# Side-chain changes in a minibinder against a heme oxygenase

The surface this binder covers on the staphylobilin-producing heme oxygenase from Bacillaceae has three parts: a strand with backbone available for hydrogen bonding, a long loop, and helices bearing aromatic and aliphatic side chains. The 85-residue minibinder meets them with its second and third helices, a connecting loop and its tail. All structures and binding effects described here are computed predictions, and none is a measurement.

Target sequence: MYVVMNQLHVPAEGRDNVAGRFANSAEKMREVEGCLDFMFLQPAEDENYPVVLTKWESKEAYHNWIHSDAFKKAHQPRKENLDSSPTQSNKIFEYEVPHHL

Starting binder sequence: SNMTKEEAIKILKENAKKLKKIIALTIIPLDEFFEVFVDYFEAFEELKEHYKDNPENEEFQKLKKEYDEIAEQYYAHMGVWNGFQ

A model of the two together, with the target as the first chain:
């Protein structure tokens, strides 16, 4: 089991906008092989940040998703999308999960 | 497109250096990553067209390997801009 947390550095005023961009992501992730869970986490404290959490059967399942042609095609960079998100920066954390329910 | 092979290679080499510096940061500036990667992506698409009949070319394969490594980091970070599709 493998967990990926993408910490999104978003000012408080932009956090609802960013959350809205993920409104359909749970349904899309149901279609991804080896994806076990998806969560968009809003911080309980303003000093914290939103987190996009995905849970995977394995590191390989996550890797296969990121390298899939479907993922790359759906997320191709386009100049018209420049400056379209209030997210300023991010940090990705990856975890092995030796103990879980 | 109007981009020559030599123009595409120049952009790829220049922007690869910038992208490697961004990727090496502890915290990734997503606006800057996106701006540099858009031009890098477009240059690589042009290069693929120039090598469509000779994809085994050694210089192309070297640039493709570098592109694929950088693109992996880009897509891992930038999937958050539009939500997952």
């Amino acid at each position: 089991m493998y967990v990926v947390m993408n910490q999104l550095h978003v000012p408080a005023e932009g956090r609802d906008n960013v959350a809205g961009r993920f409104a359909n992501s749970a349904e899309k992730m149901r279609e991804v092989e080896g994806c076990l869970d998806f969560m968009f986490l809003q911080p309980a404290e303003d000093e914290n940040y939103p987190v996009v959490l995905t849970k995977w059967e394995s590191k390989e399942a996550y890797h296969n998703w990121i390298h899939s042609d479907a993922f790359k095609k759906a997320h191709q960079p386009r100049k018209e999308n420049l400056d379209s998100s209030p997210t300023q920066s991010n940090k990705i954390f990856e975890y092995e999960v030796p103990h879980h329910l | 497109s109007n981009m020559t092979k030599e123009e595409a290679i120049k952009i790829l080499k220049e922007n690869a250096k910038k992208l490697k510096k961004i990727i090496a940061l502890t915290i990734i500036p997503l606006d800057e990553f996106f701006e540099v990667f858009v031009d890098y992506f477009e240059a690589f698409e042009e290069l693929k067209e120039h090598y469509k009949d000779n994809p085994e070319n050694e210089e192309f394969q070297k640039l493709k390997k570098e592109y694929d490594e950088i693109a992996e980091q880009y897509y891992a970070h930038m999937g958050v801009w539009n939500g997952f599709q």

Each step changes the running best, which is replaced only when a variant ranks higher.

## 1. L30→Y

Binder L30, in the second helix, lies against target T87, S89 and N90 and shares a backbone hydrogen bond with Q88. Were the binder to take on L30→Y, the predicted result would be a loss of binding. The variant cannot be placed reliably on the target, so no contacts explain the loss. Leucine stays.

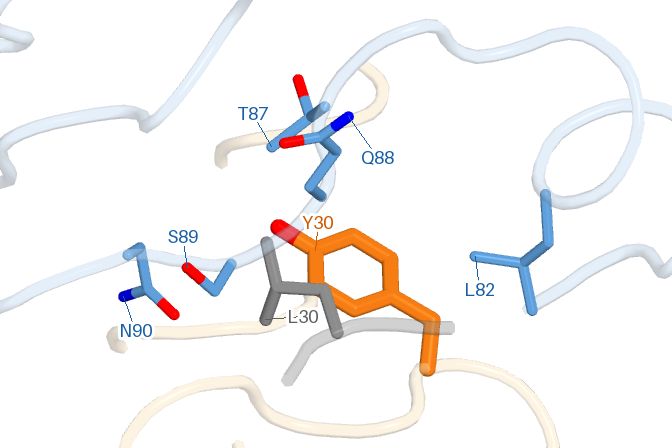
L30→Y beside target L82 and T87 to N90, with the old side chain gray, the new one orange and target residues blue. Throughout, dashed lines are the polar contacts of just the one model drawn; some don't hold up in repeat predictions, and the text doesn't count them.

## 2. E35→F/E72→D/A76→S

Binder E35 touches target L82, E72 hydrogen-bonds to target H67, and A76 grazes target N6, Y62, I66 and I92. As far as modelled binding goes, the combination is neutral and is set aside. Those contacts persist and D72 adds a salt bridge to target K72, perhaps offset by binder H77 losing a hydrogen bond to target N90.

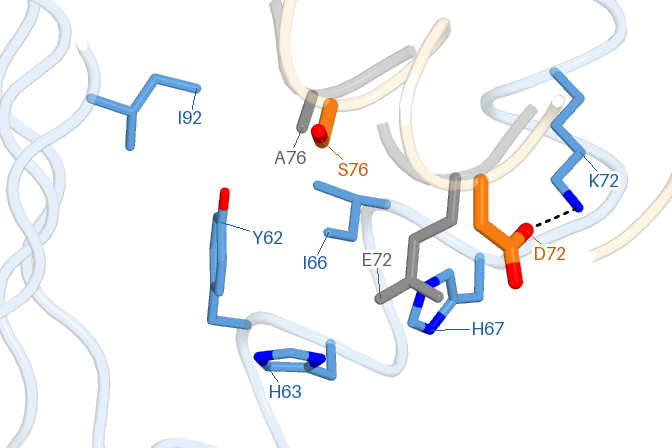
E72→D/A76→S with target Y62, H63, I66, H67, K72 and I92.

## 3. Y75→F

Binder Y75, in the third helix, rests against target F71, K72 and H75. The predicted grip of the Y75→F variant neither tightens nor loosens. Phenylalanine keeps the same partners, suggesting that the hydroxyl adds little. The running best retains tyrosine.

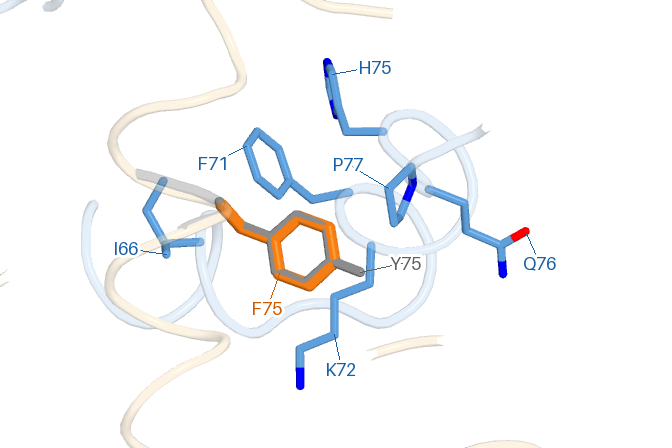
Y75→F with target F71, K72, H75 and P77.

## 4. T26→D/Y75→F/H77→T

Binder T26, in the connecting loop, touches target K91, and Y75 meets target F71, K72 and H75. Binder H77 hydrogen-bonds to target N90 and contacts I92. Taking on these changes would be expected to weaken binding, so they are dropped. No dependable bound structure emerges. Since Y75→F alone is neutral, suspicion falls on the other two.

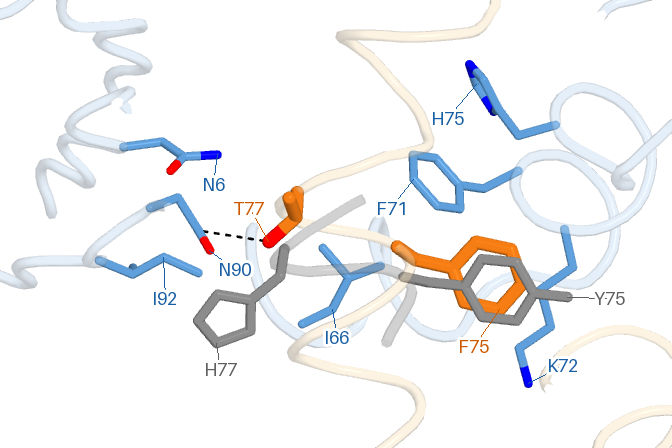
Y75→F/H77→T with target F71, K72, H75, N90 and I92.

## 5. E72→F

Binder E72, in the third helix, leans on target H67 and hydrogen-bonds to it. For predicted binding, E72→F is beneficial and gives a new running best. The ring spreads across target H63, I66 and H67, while binder W81 gains hydrogen bonds to target S85 and T87. Covering this partly nonpolar helical patch is probably worth more than the glutamate's hydrogen bond.

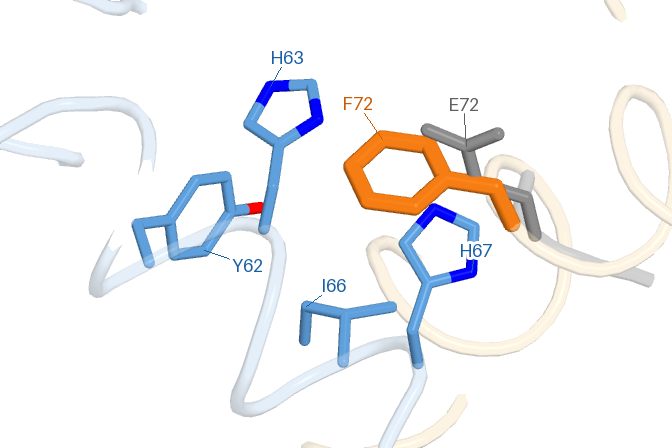
E72→F with target Y62, H63, I66 and H67.

## 6. G79→P/G83→L

Binder G79, in the third helix, and G83, in the tail, both make backbone hydrogen bonds to target H75. The variant's modelled grip loosens, and both glycines stay. L83 reaches target W65, F71, A74 and H75, but binder W81 loses its bond to target S85. Proline may strain the helix, although its effect is not isolated.

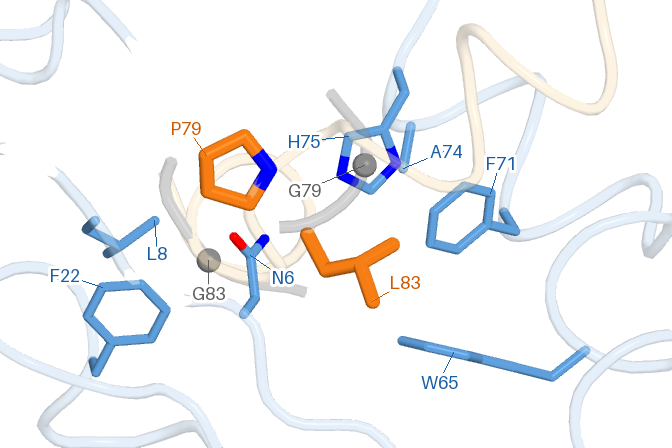
G79→P/G83→L near target W65, F71, A74 and H75, with the old binder overlaid on the new pose.

## 7. L30→F

Binder L30 lies along target Q88, S89 and N90. Were the binder to adopt L30→F, computed binding would be about the same, so leucine remains. Phenylalanine preserves the backbone bond to target Q88 and adds contact with T87. A ring apparently fits, hinting that tyrosine's hydroxyl is the difficulty in step 1, though that variant also lacks F72.

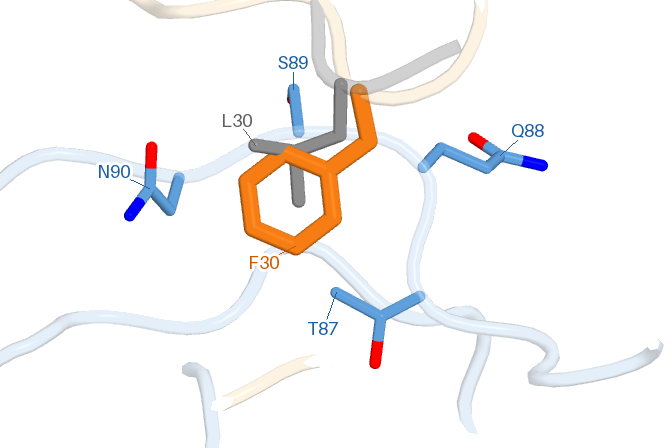
L30→F with target T87, Q88, S89 and N90.

## 8. F34→Y/A76→L

Binder F34 covers target loop residues P77, R78 and L82, while A76 only brushes target N6, Y62, I66 and I92. For predicted binding, the pair is strongly detrimental and is discarded. Y34 hydrogen-bonds to the backbone of target R78, and L76 presses against target Y62, I66 and I92. Binder H77 and W81 lose backbone-mediated bonds to target N90 and T87, respectively. Leucine may wedge open a tight spot, but tyrosine could share the blame.

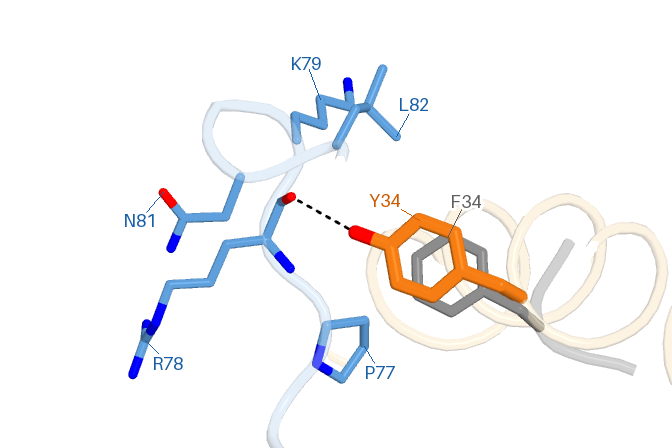
F34→Y with target P77, R78, K79, N81 and L82.

## 9. Y75→R

Binder Y75 sits against target F71, K72 and H75. With arginine there, the modelled grip is essentially unchanged, and tyrosine stays. R75 hydrogen-bonds to the backbone of target I66 but brings its positive charge near target K72, and these effects may cancel.

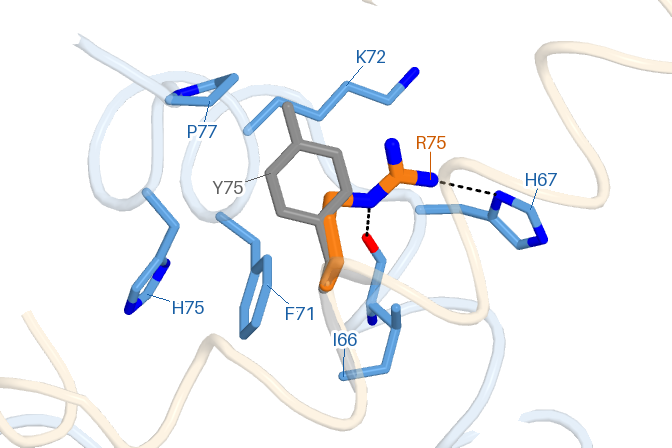
Y75→R with target I66, F71, K72 and H75.

## 10. T26→D/G83→W

Binder T26 contacts target K91, and the G83 backbone bonds to target H75. Adopting both changes would leave predicted binding level, so neither is kept. D26 forms a salt bridge with target K91, and W83 covers target W65, F71, A74 and H75. Binder W81 loses its hold on target S85, possibly offsetting the gains. Tolerance of D26 here points toward H77→T as the liability in step 4.

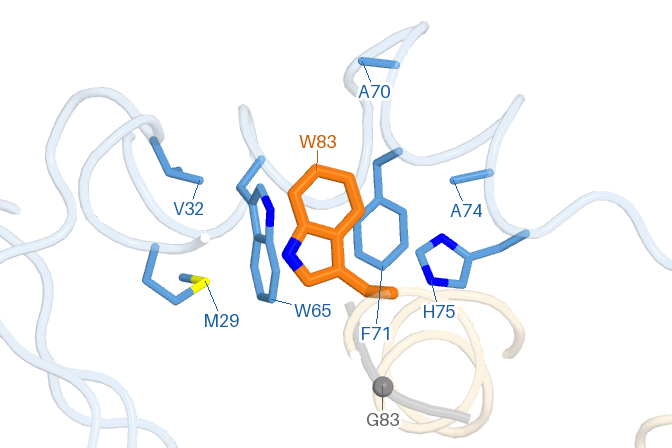
G83→W near target W65, F71, A74 and H75, with the old binder overlaid on the new pose.

## 11. G79→L/G83→F

Both binder glycines bond through their backbones to target H75. As far as computed binding goes, this pair is detrimental and is dropped. L79 meets target W65 and F71 but gives up its H75 bond, while F83 meets target S25, M29 and H75. Since step 10 accommodates a large ring at binder position 83, crowding at 79 seems the likelier cause.

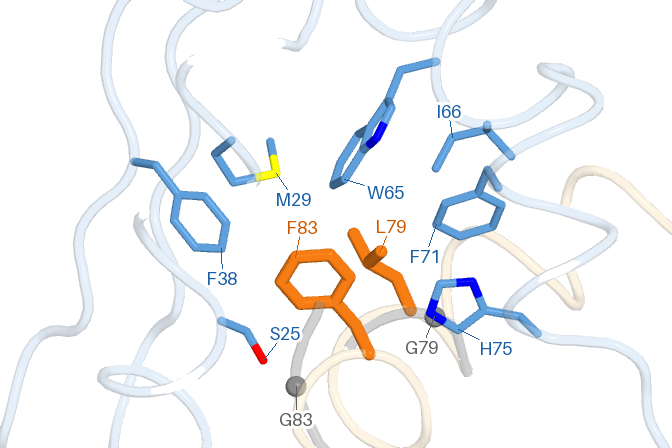
G79→L/G83→F with target S25, M29, W65, F71 and H75.

## 12. I27→V/G79→N

Binder I27 touches target H9, and G79 bonds to target H75. The variant's expected grip is neither firmer nor weaker, and the running best stands. V27 contacts target H9 and S89, and N79 trades the H75 bond for contact with target W65. A modest polar side chain thus seems tolerable at 79.

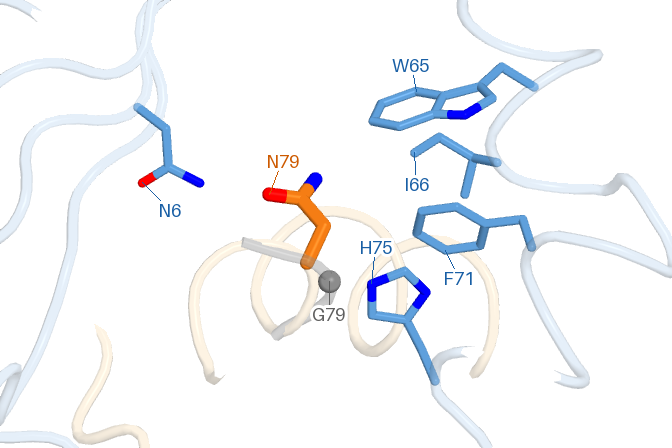
G79→N with target N6, W65, I66, F71 and H75.

## 13. I27→K/I28→Y/Y74→W

Binder I27 meets target H9, I28 pairs its backbone with target N90, and Y74 rests on target P77. Were the binder to take on all three changes, the predicted result would be a large loss of binding. None is kept. The bound arrangement is too uncertain to show which change is responsible.

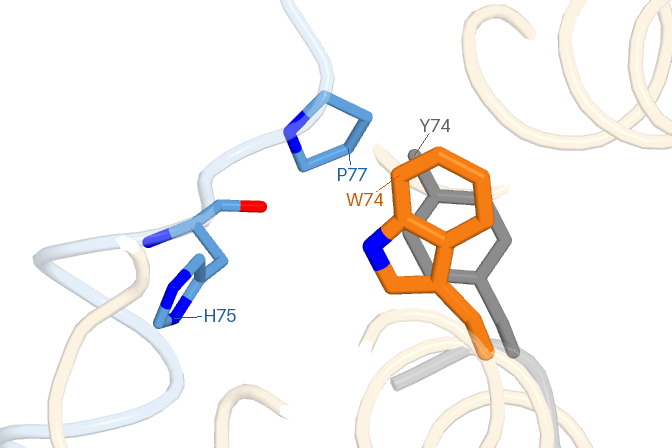
Y74→W near target H75 and P77, with the variant overlaid on the earlier design's pose.

## 14. I28→V/F37→W/F72→L

Binder I28 pairs with target N90, F37 touches target P77, and F72 spans target H63, I66 and H67. For modelled binding, the set is detrimental and is left behind. V28 keeps the backbone bond, but L72 no longer reaches target H63, and binder W37, V38 and F41 all come away from target P77. Thinner packing at either patch could explain the loss.

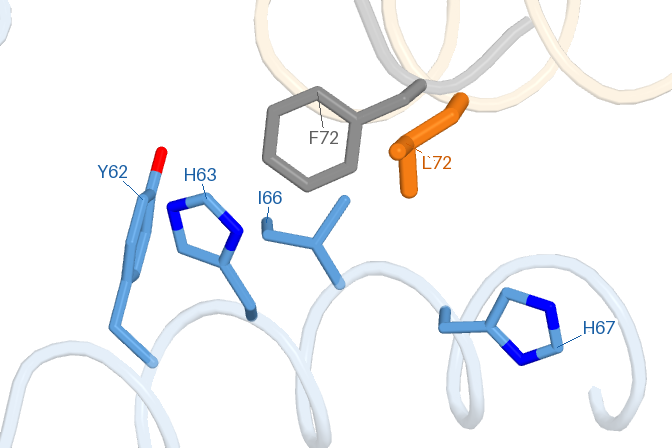
F72→L with target Y62, H63, I66 and H67.

## 15. T26→G/D39→E

Binder T26 leans on target K91, and D39 forms a salt bridge with target K79. The variant's predicted grip tightens, making it the running best. G26 only skims target N90 and K91, and E39 has no lasting partner, so their contacts do not explain the gain. Glycine might let the connecting loop settle more easily beside the target strand.

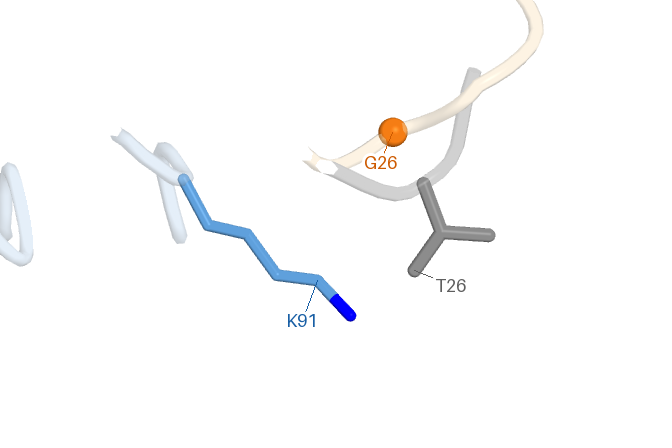
T26→G with target K91.

## 16. F72→W

Binder F72 now covers target Y62, H63, I66 and H67. Taking on F72→W would be expected to weaken binding sharply, so phenylalanine stays. Tryptophan keeps the other partners but loses target Y62, suggesting that its larger ring system cannot seat as well.

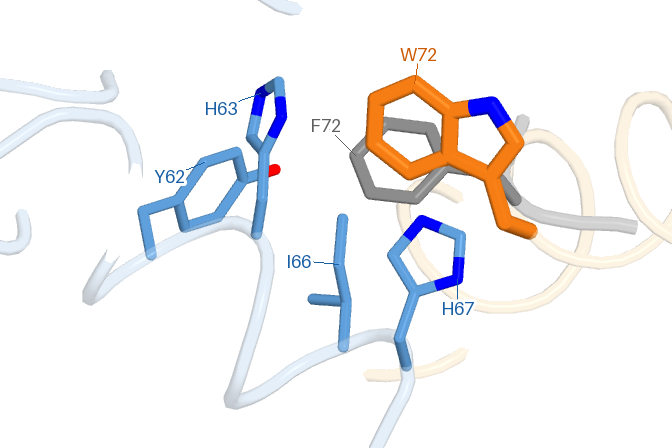
F72→W with target Y62, H63, I66 and H67.

## 17. H77→T/G79→H/F84→H

Binder H77 engages target N90 and I92, G79 bonds to target H75, and F84 nestles among target S25, M29, F38 and W65. For computed binding, the combination is severely detrimental and is rejected. T77 scarcely reaches the strand, H79 meets target V52 and W65, and H84 leaves the pocket for target R21. Weakening two anchors together is a plausible cause, possibly compounded by bulk at 79.

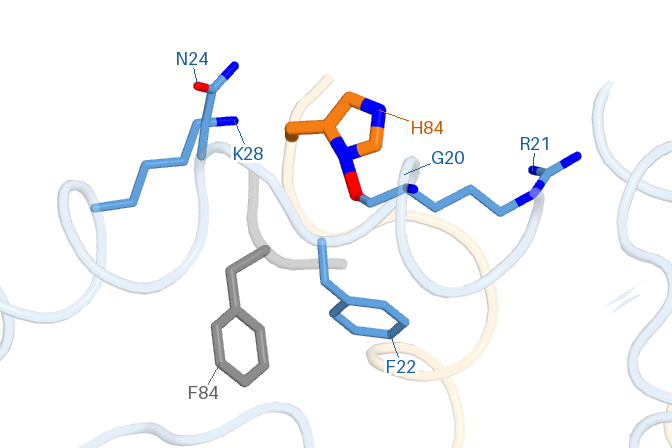
F84→H near target R21, F22, N24 and K28, with the old binder overlaid on the new pose.

## 18. F34→N

Binder F34, in the second helix, lies over target P77, R78, K79 and L82. The modelled grip of the F34→N variant tightens, and the change is carried forward. N34 hydrogen-bonds to the backbone of target R78, binder V38 gains contact with target R78 and K79, and binder Y74 bonds to target N81. Y34 makes a similar R78 bond in step 8, so asparagine's smaller size may also matter, letting the loop approach.

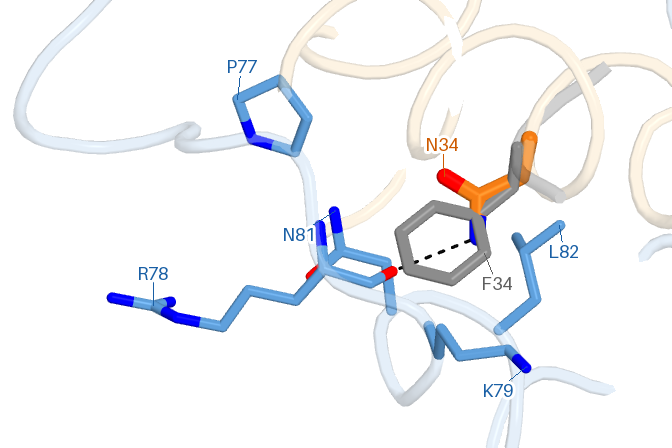
F34→N with target P77, R78, K79, N81 and L82.

## 19. D31→N/F37→Y/F84→V

Binder D31 grazes target L82, and F37 touches target P77. Binder F84 sits among target S25, M29, F38, V52, T54 and W65, with a backbone bond to S25. Were the binder to adopt these changes, predicted binding would improve, and all are kept. N31 and Y37 have the same partners as before. V84 retains target S25, M29 and W65 and adds K28, while binder Q85 gains a backbone bond to target H75. A smaller nonpolar residue may seat the tail better, but no single change can be credited.

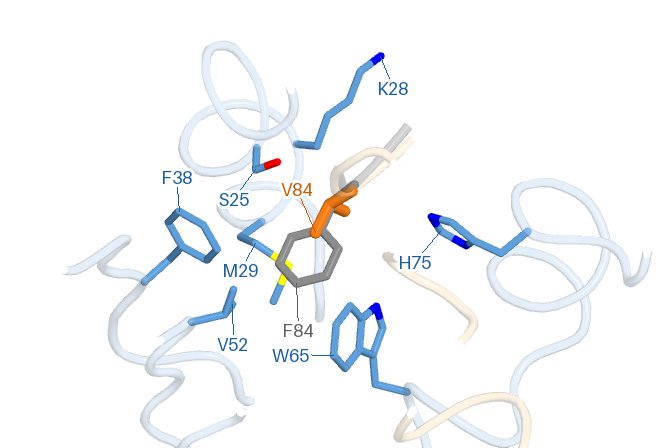
F84→V with target S25, K28, M29, F38, V52 and W65.

## What the predictions favor

The best design overall carries T26→G/D31→N/F34→N/F37→Y/D39→E/E72→F/F84→V and is predicted to bind far better than the start.

Final binder sequence: SNMTKEEAIKILKENAKKLKKIIALGIIPLNEFNEVYVEYFEAFEELKEHYKDNPENEEFQKLKKEYDEIAFQYYAHMGVWNGVQ

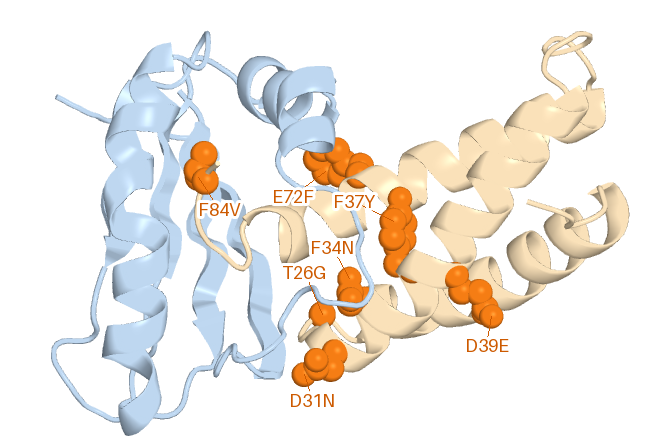
The whole final complex, with the target pale blue, the binder pale orange and side chains that differ from the start as orange spheres.

Along the target strand, the favored designs pair the backbones of binder I28 and L30 with target N90 and Q88, and hold binder H77 against target N90 and I92. Leucine or phenylalanine suits position 30. At the target loop, the predictions favor a small hydrogen-bonding asparagine at binder position 34, with binder Y37, V38, F41 and Y74 gathered around target P77.

On the target helices, they favor phenylalanine at binder position 72 and a nonpolar residue at 84, against target M29 and W65. Binder position 75 is permissive. Support for binder G26, N31, Y37, E39 and V84 comes only from combinations.

The predictions argue against tyrosine at binder position 30 and tryptophan at 72. Less certainly, because these come with other changes, they disfavor leucine at 72 or 76, tryptophan at 37, threonine at 77, histidine at 84, proline or bulky residues at 79, and I27→K/I28→Y/Y74→W as a set. Variants with new salt bridges to target K72 or K91 show no predicted gain, so fit appears to matter more here than added charge pairs.